A nanobody against a nuclear transport factor 2 family protein

A surface made largely of nonpolar side chains and stretches of loop offers a binder few charges to pair with, so recognition has to draw on shape and on the polar groups of the backbone. That is the problem posed by this site on a nuclear transport factor 2 family protein from Actinomycetota. The structures and outcomes described here are computational predictions, not measurements.

Target sequence: MDDQALRALSDRLEIEAVLTRYAWAIDSKTFDGLDDVFAPDAFVDYTSAGGIKGDYPEVKAWLASVLPHFPAYQHFVTNKDIDVDGDTATSRSAFYNPMAQAADGGGVSLFFVGGEYHDKLTRTDKGWRITERIEKSVWTDGNVPAAPPA

Starting nanobody: QVQLQESGGGLVQAGGSLRLTCALSERASKFALLGWFRQPPGKEREFVASLNVHKEETHYTDSVKGRFTISRDNAENTLYLQMNSLKTEDTAVYYCAAALRAWGVGEKYYDYWGQGTQVTVSS

Predicted starting complex, target first:
Amino acid sequence: MDDQALRALSDRLEIEAVLTRYAWAIDSKTFDGLDDVFAPDAFVDYTSAGGIKGDYPEVKAWLASVLPHFPAYQHFVTNKDIDVDGDTATSRSAFYNPMAQAADGGGVSLFFVGGEYHDKLTRTDKGWRITERIEKSVWTDGNVPAAPPA
Amino acid sequence: QVQLQESGGGLVQAGGSLRLTCALSERASKFALLGWFRQPPGKEREFVASLNVHKEETHYTDSVKGRFTISRDNAENTLYLQMNSLKTEDTAVYYCAAALRAWGVGEKYYDYWGQGTQVTVSS
Repeated sequence: MDDQALRALSDRLEIEAVLTRYAWAIDSKTFDGLDDVFAPDAFVDYTSAGGIKGDYPEVKAWLASVLPHFPAYQHFVTNKDIDVDGDTATSRSAFYNPMAQAADGGGVSLFFVGGEYHDKLTRTDKGWRITERIEKSVWTDGNVPAAPPA
Repeated sequence: QVQLQESGGGLVQAGGSLRLTCALSERASKFALLGWFRQPPGKEREFVASLNVHKEETHYTDSVKGRFTISRDNAENTLYLQMNSLKTEDTAVYYCAAALRAWGVGEKYYDYWGQGTQVTVSS
């Protein structure tokens, strides 16, 4: 196996690991783990699912303010279409995100968010990092929750 | 702690204009949605207008379209409601509200609320 072929395989595996690392950081509510996913100056647009857009530090803070209100959720990041070109890459992935909320009268109710992440990535000294993420083609199902009490 | 404070209400003659102001204790970019609601005398609180902060999209209830304008000032963390061609049926307590997520237009989707300001339109 020549060195270029081995590097291409390694790059694809590392980019897959970045996408997986995102899901674990979000699902475990360890938002500082996102610093190993996004470049510090990345642009993130989550407006398709009703969120905000902006520079990574602002979006990280927003995620930390919204997501802890949900007792349980999971992000499944799948169907990855990765294209590596030297020190840059693109990725198109599907996400599926069942979310739990407390139900009226006790118990749990679920709602669902799905869509796509459209990512640009760059190789850095610390590995591959997302430099741009745009959420697209978002759908929801179930009873989208009211705002939590103040 | 997020706080919203309305001002600019008062007594106005029908056909007149009034501008409501909502001061936000946080930058508007922290929220996905900002809105105005009103509660007419003896009635339930109802939606008036919303602004999706990051998409810069507005939505209005039918009865105020063409007369009311929702806007904001990025530099001052301030939300406005410009109310023109006022009618007696616009008499209500007006509330500003903010939501971290733009998941719906009804009041149940808003996280933070002001205390309200009275608008009275006399004939």

Residues are numbered sequentially along each chain, without an antibody numbering scheme. At the start, the binder's CDR2 meets the target's T47, I52 and K53, while its CDR3 runs from the helix bearing W62 and V66 across to P145. Every mutation is in the binder, and each trial is compared with the current lead, initially this design.

The first trial makes K55R+Y109F, and by the model's reckoning the variant is a weaker binder. In CDR2, arginine lies against the target's T47 as lysine does. In CDR3, Y109 rests on the target's P145, whereas phenylalanine, lacking the hydroxyl, only grazes that loop. The looser ring is a plausible cause, though the mutations are not separated, and neither is kept.

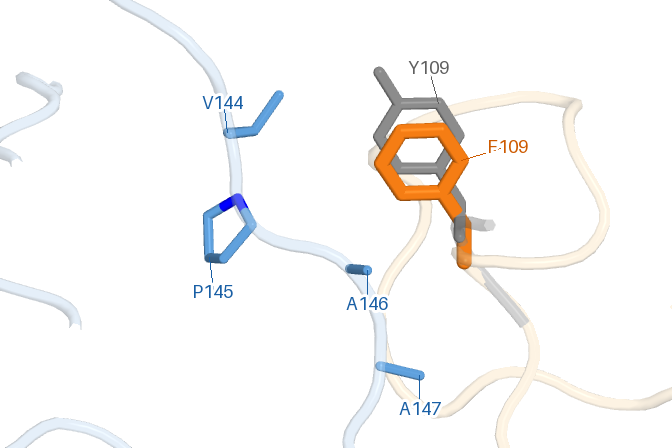
Y109F near the target's V144 to A147, with the old side chain gray, the new one orange and target residues blue. Only one of the repeated predictions is pictured each time, with dashes for its possible hydrogen bonds; the text counts only contacts that most of the models share.

With K30R, in CDR1, the binder is predicted to grip the target better. Lysine brushes the target's I52 and W62, and the longer arginine also reaches toward E58 and S65. Its broad, positive guanidinium group may suit this polar edge, but such faint contacts make the explanation tentative. This variant becomes the current lead.

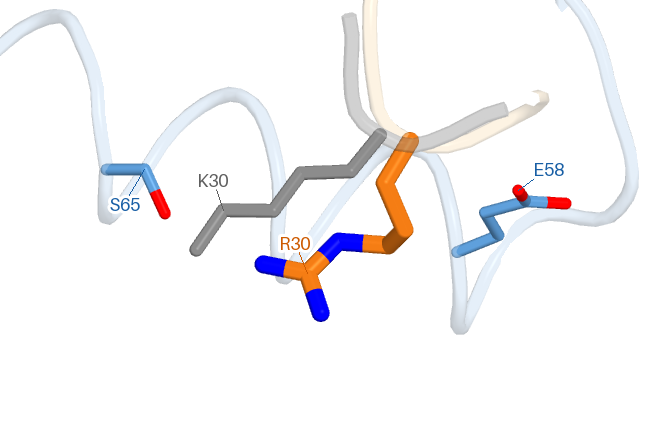
K30R with the target's E58 and S65.

For A28T+R101I, the prediction is that binding improves. Position 28 in CDR1 makes no lasting contact with either side chain. In CDR3, R101 leans on the target's V66, while isoleucine covers G50 and F70 as well. A branched hydrocarbon probably suits this nonpolar patch better than a charged group, even though the binder's S29 loses a hydrogen bond to the target's E58. Both mutations are carried forward.

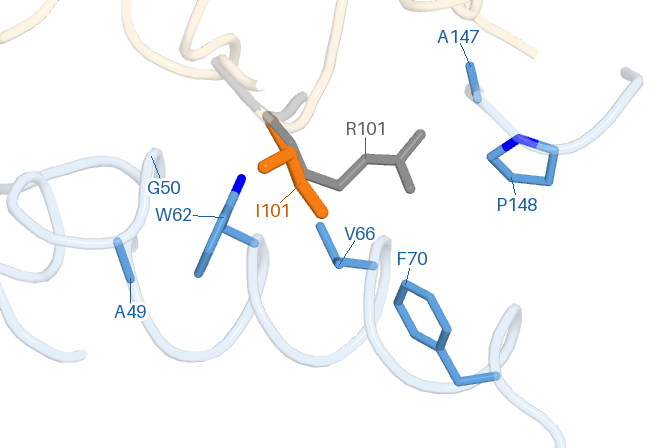
R101I among target residues including G50, V66 and F70.

The L33Q+V105F+D111S variant is modelled as a stronger binder. Positions 33 in CDR1 and 105 in CDR3 stay clear of the target before and after. The binder's D111, in CDR3, only skims the target's A147, P148 and A150, but serine hydrogen-bonds to the backbone of P148, and the binder's Y109 settles against the target's V144. Removing a charge beside this nonpolar tail may help, although no mutation can be credited alone. All three join the current lead.

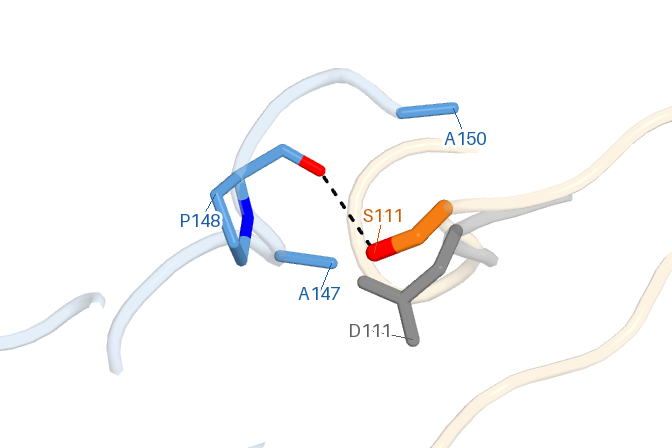
D111S beside the target's A147, P148 and A150.

With W103V+Y109L, both in CDR3, the predicted grip is far worse. W103 fits against the target's F70, F111, V144 and P145 and hydrogen-bonds to the backbone of A49. Valine has neither the broad ring nor the donor NH, and merely skirts the tail, while leucine at 109 gives up the target's V144. The pose shifts, and the binder's K108 and S111 lose their hydrogen bonds to the tail, suggesting that one or both aromatic rings anchor the loop.

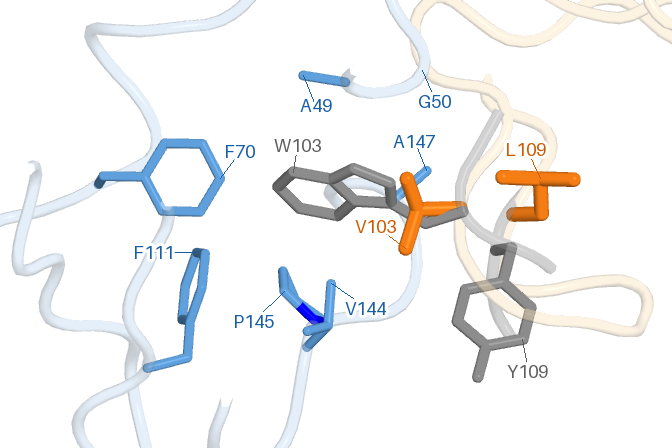
W103V+Y109L with target residues including A49, F70, F111, V144 and P145.

Predicted binding deteriorates with I101T+Y109E+Y110S, all in CDR3. The smaller, more polar threonine keeps only the target's V66, glutamate abandons V144, and serine loses a faint touch on A147. The binder shifts, finding new contacts with the target's A49, P149 and A150, but its W103 leaves the target's F70 and the same tail hydrogen bonds break. Polar replacements seem a poor match for this surface.

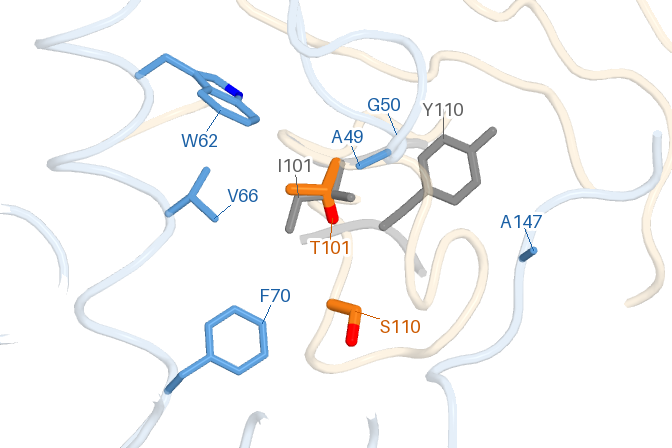
I101T and Y110S with target residues including G50, V66, F70 and A147.

By the model's reckoning, R30Y+A32R+L100D is a far weaker binder. No reliable binding geometry emerges, so its contacts cannot be read. In the current lead, R30 is peripheral, A32 in CDR1 sits against the target's G51, and L100 in CDR3 lies on S65 and V66. A bulky arginine may not fit at 32, and aspartate at 100 would put a charge against the helix, but both ideas are conjecture.

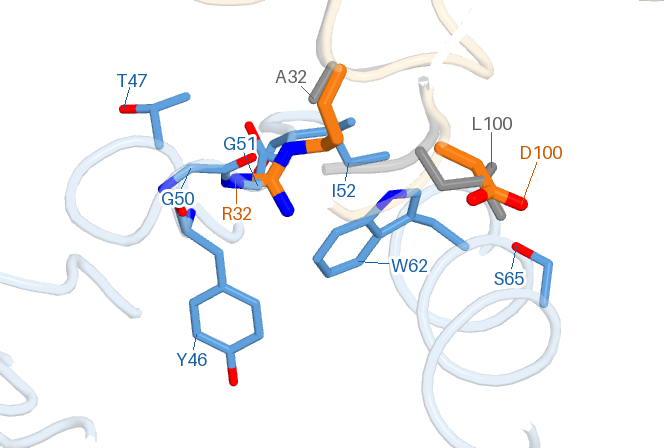
L100D and A32R, laid onto the earlier design's pose, near target residues including G51, W62 and S65.

With A102V alone, the binder is expected to hold the target far less well. Like alanine, valine at this CDR3 position touches the target's G50 and shares a backbone-to-backbone hydrogen bond with it. The damage appears on either side, as the binder's I101 loses the target's V66 and W103 loses its bond to A49. The branched side chain probably disturbs a closely fitted loop.

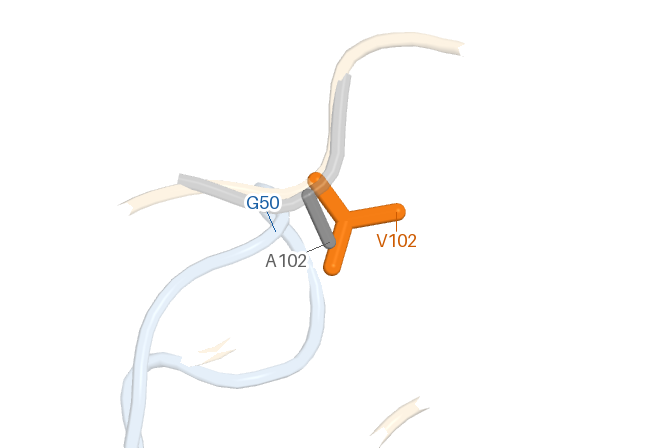
A102V against the target's G50.

For A32V+S111N, the prediction is a large loss of binding. Where alanine meets only the target's G51, valine also presses on G50, I52 and W62, and the binder's L100 comes away from the target's S65. Asparagine keeps the bond that serine makes to the target's P148 and adds contact with A147. The extra contact at 32 may really be crowding, although asparagine could share the blame.

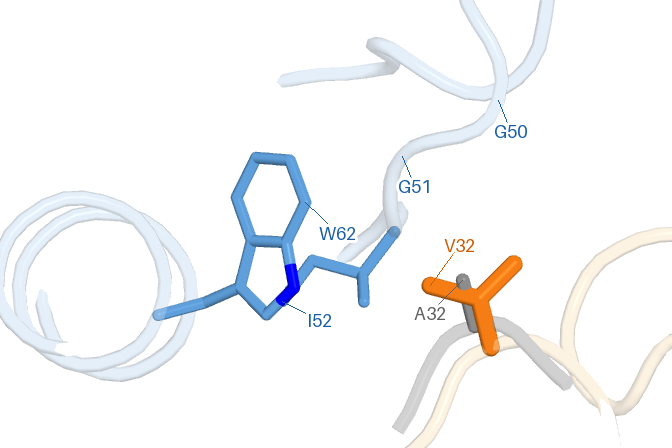
A32V among the target's G50, G51, I52 and W62.

The S29A+L100Y variant is computed to be a weaker binder. Position 29 in CDR1 brushes the target's I52 either way. Tyrosine at 100 preserves leucine's contacts with the target's S65 and V66 and the bond from its own backbone to W62, and also lies against W62. The contacts do not explain the decline.

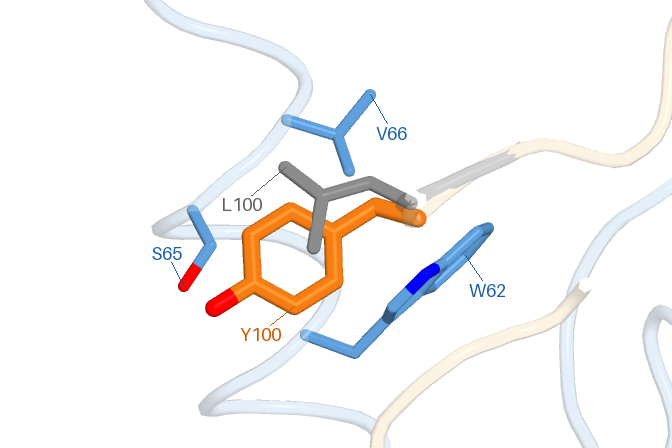
L100Y beside the target's W62, S65 and V66.

With H54Y, in CDR2, the modelled grip is worse. Both rings lie against the target's T47, I52 and K53, but histidine also hydrogen-bonds to K53 through its side chain and its backbone, and these bonds vanish with tyrosine. The compact imidazole appears to place a polar nitrogen where the longer phenol cannot put its hydroxyl.

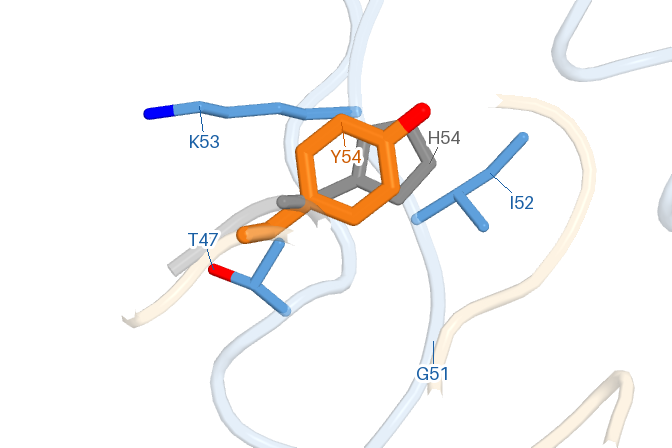
H54Y with the target's T47, G51, I52 and K53.

For Y112W, at the end of CDR3, predicted binding holds steady. Either ring rests on the target's last residue, A150, so the larger indole apparently finds nothing more to use. The current lead keeps tyrosine.

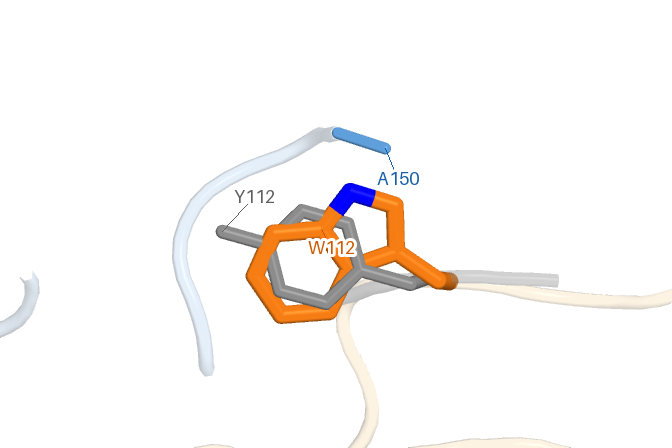
Y112W beside the target's A150.

By the model's reckoning, the I101L variant is about as good a binder as the current lead. Leucine retains the target's V66 and F70 and exchanges G50 for W62. Nonpolar bulk seems to matter more here than the point of branching, and isoleucine stays.

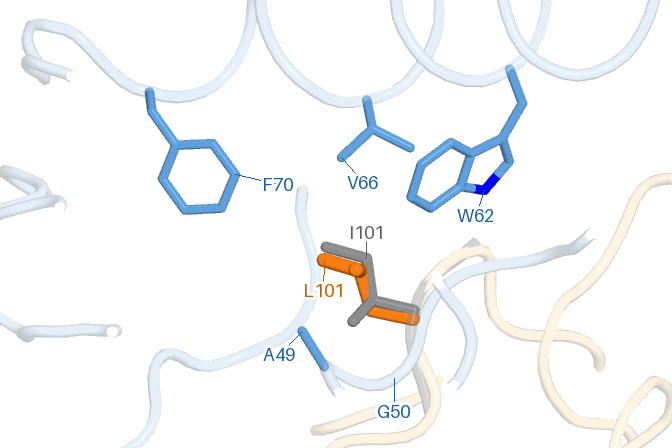
I101L among target residues including G50, W62, V66 and F70.

With R30S+Y109L, the binder is predicted to grip far worse. Serine loses arginine's light touch on the target's I52 and only grazes W62, while leucine moves from the target's V144 to A146. Each mutation removes a side chain present in better-ranked designs, and these modest contact changes do not show which is responsible.

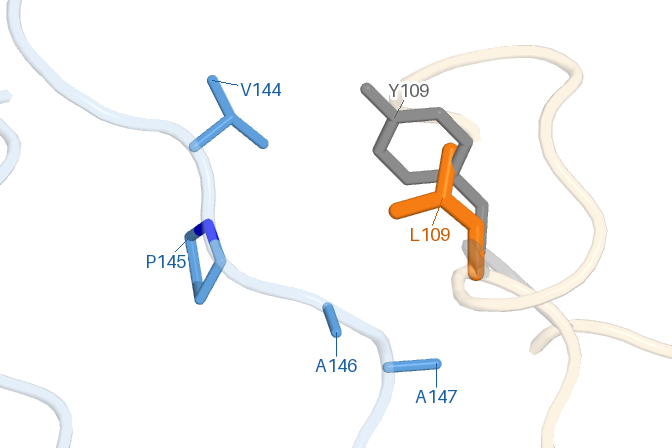
Y109L beside the target's V144 to A147.

The computed result for K55R+F105R+S111M is that binding holds about level. Position 55 still meets the target's T47, and 105 remains out of contact. Methionine trades serine's hydrogen bond for contact with the target's H69 and P148 to A150, while the binder's L100 loses the target's S65. Nonpolar contact may compensate for the missing bond. The current lead is unchanged.

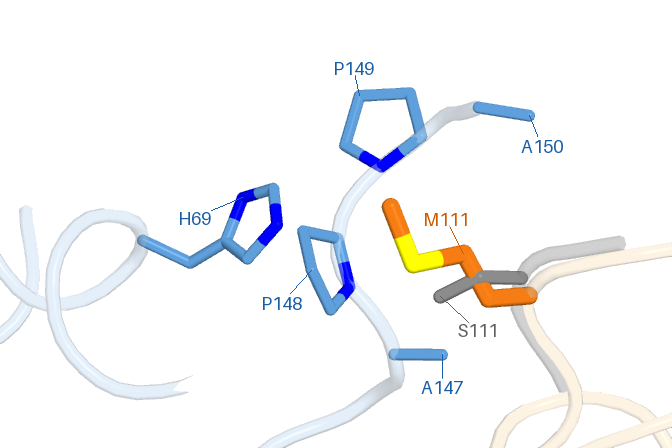
S111M with the target's H69 and A147 to A150.

The S29I+R30Y variant is modelled as a far weaker binder. Isoleucine loses serine's faint contact with the target's I52, and tyrosine brushes I52 and W62 much as arginine does. Farther away, the binder's Y109 leaves the target's V144. CDR1 may influence how the whole binder sits, but its local contacts do not account for so large a loss.

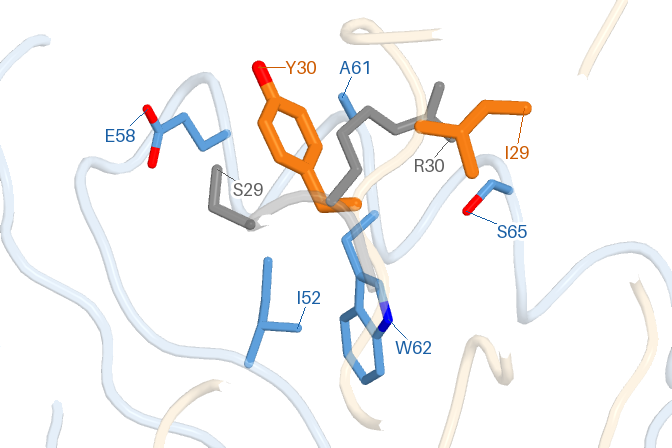
R30Y+S29I near the target's I52, E58, A61, W62 and S65.

The best design overall carries A28T+K30R+L33Q+R101I+V105F+D111S. It is predicted to bind far better than the starting nanobody, with a confidently modelled interface.

Final sequence: QVQLQESGGGLVQAGGSLRLTCALSERTSRFAQLGWFRQPPGKEREFVASLNVHKEETHYTDSVKGRFTISRDNAENTLYLQMNSLKTEDTAVYYCAAALIAWGFGEKYYSYWGQGTQVTVSS

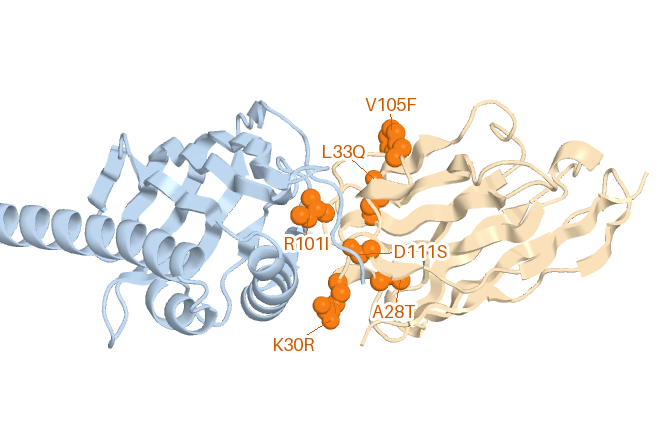
The final complex, with the target pale blue, the binder pale orange and side chains that differ from the start as orange spheres.

The predictions favor a binder that covers this target's nonpolar patches while hydrogen-bonding to its backbone. CDR3 carries most of the interface, with leucine at 100 against the target's helix, isoleucine or leucine at 101 over V66 and F70, and a small alanine at 102 against G50. Tryptophan at 103 and tyrosine at 109 are favored beside the target's V144, though their replacements all come with other mutations. Elsewhere the preferences are histidine at 54 for bonding to the target's K53, arginine at 30 and probably alanine at 32. There appears to be more latitude at 55, 105, 111 and 112. The predictions advise against added bulk at 102 and probably 32, polar groups on the nonpolar patches, and loss of the aromatic rings at 103 and 109.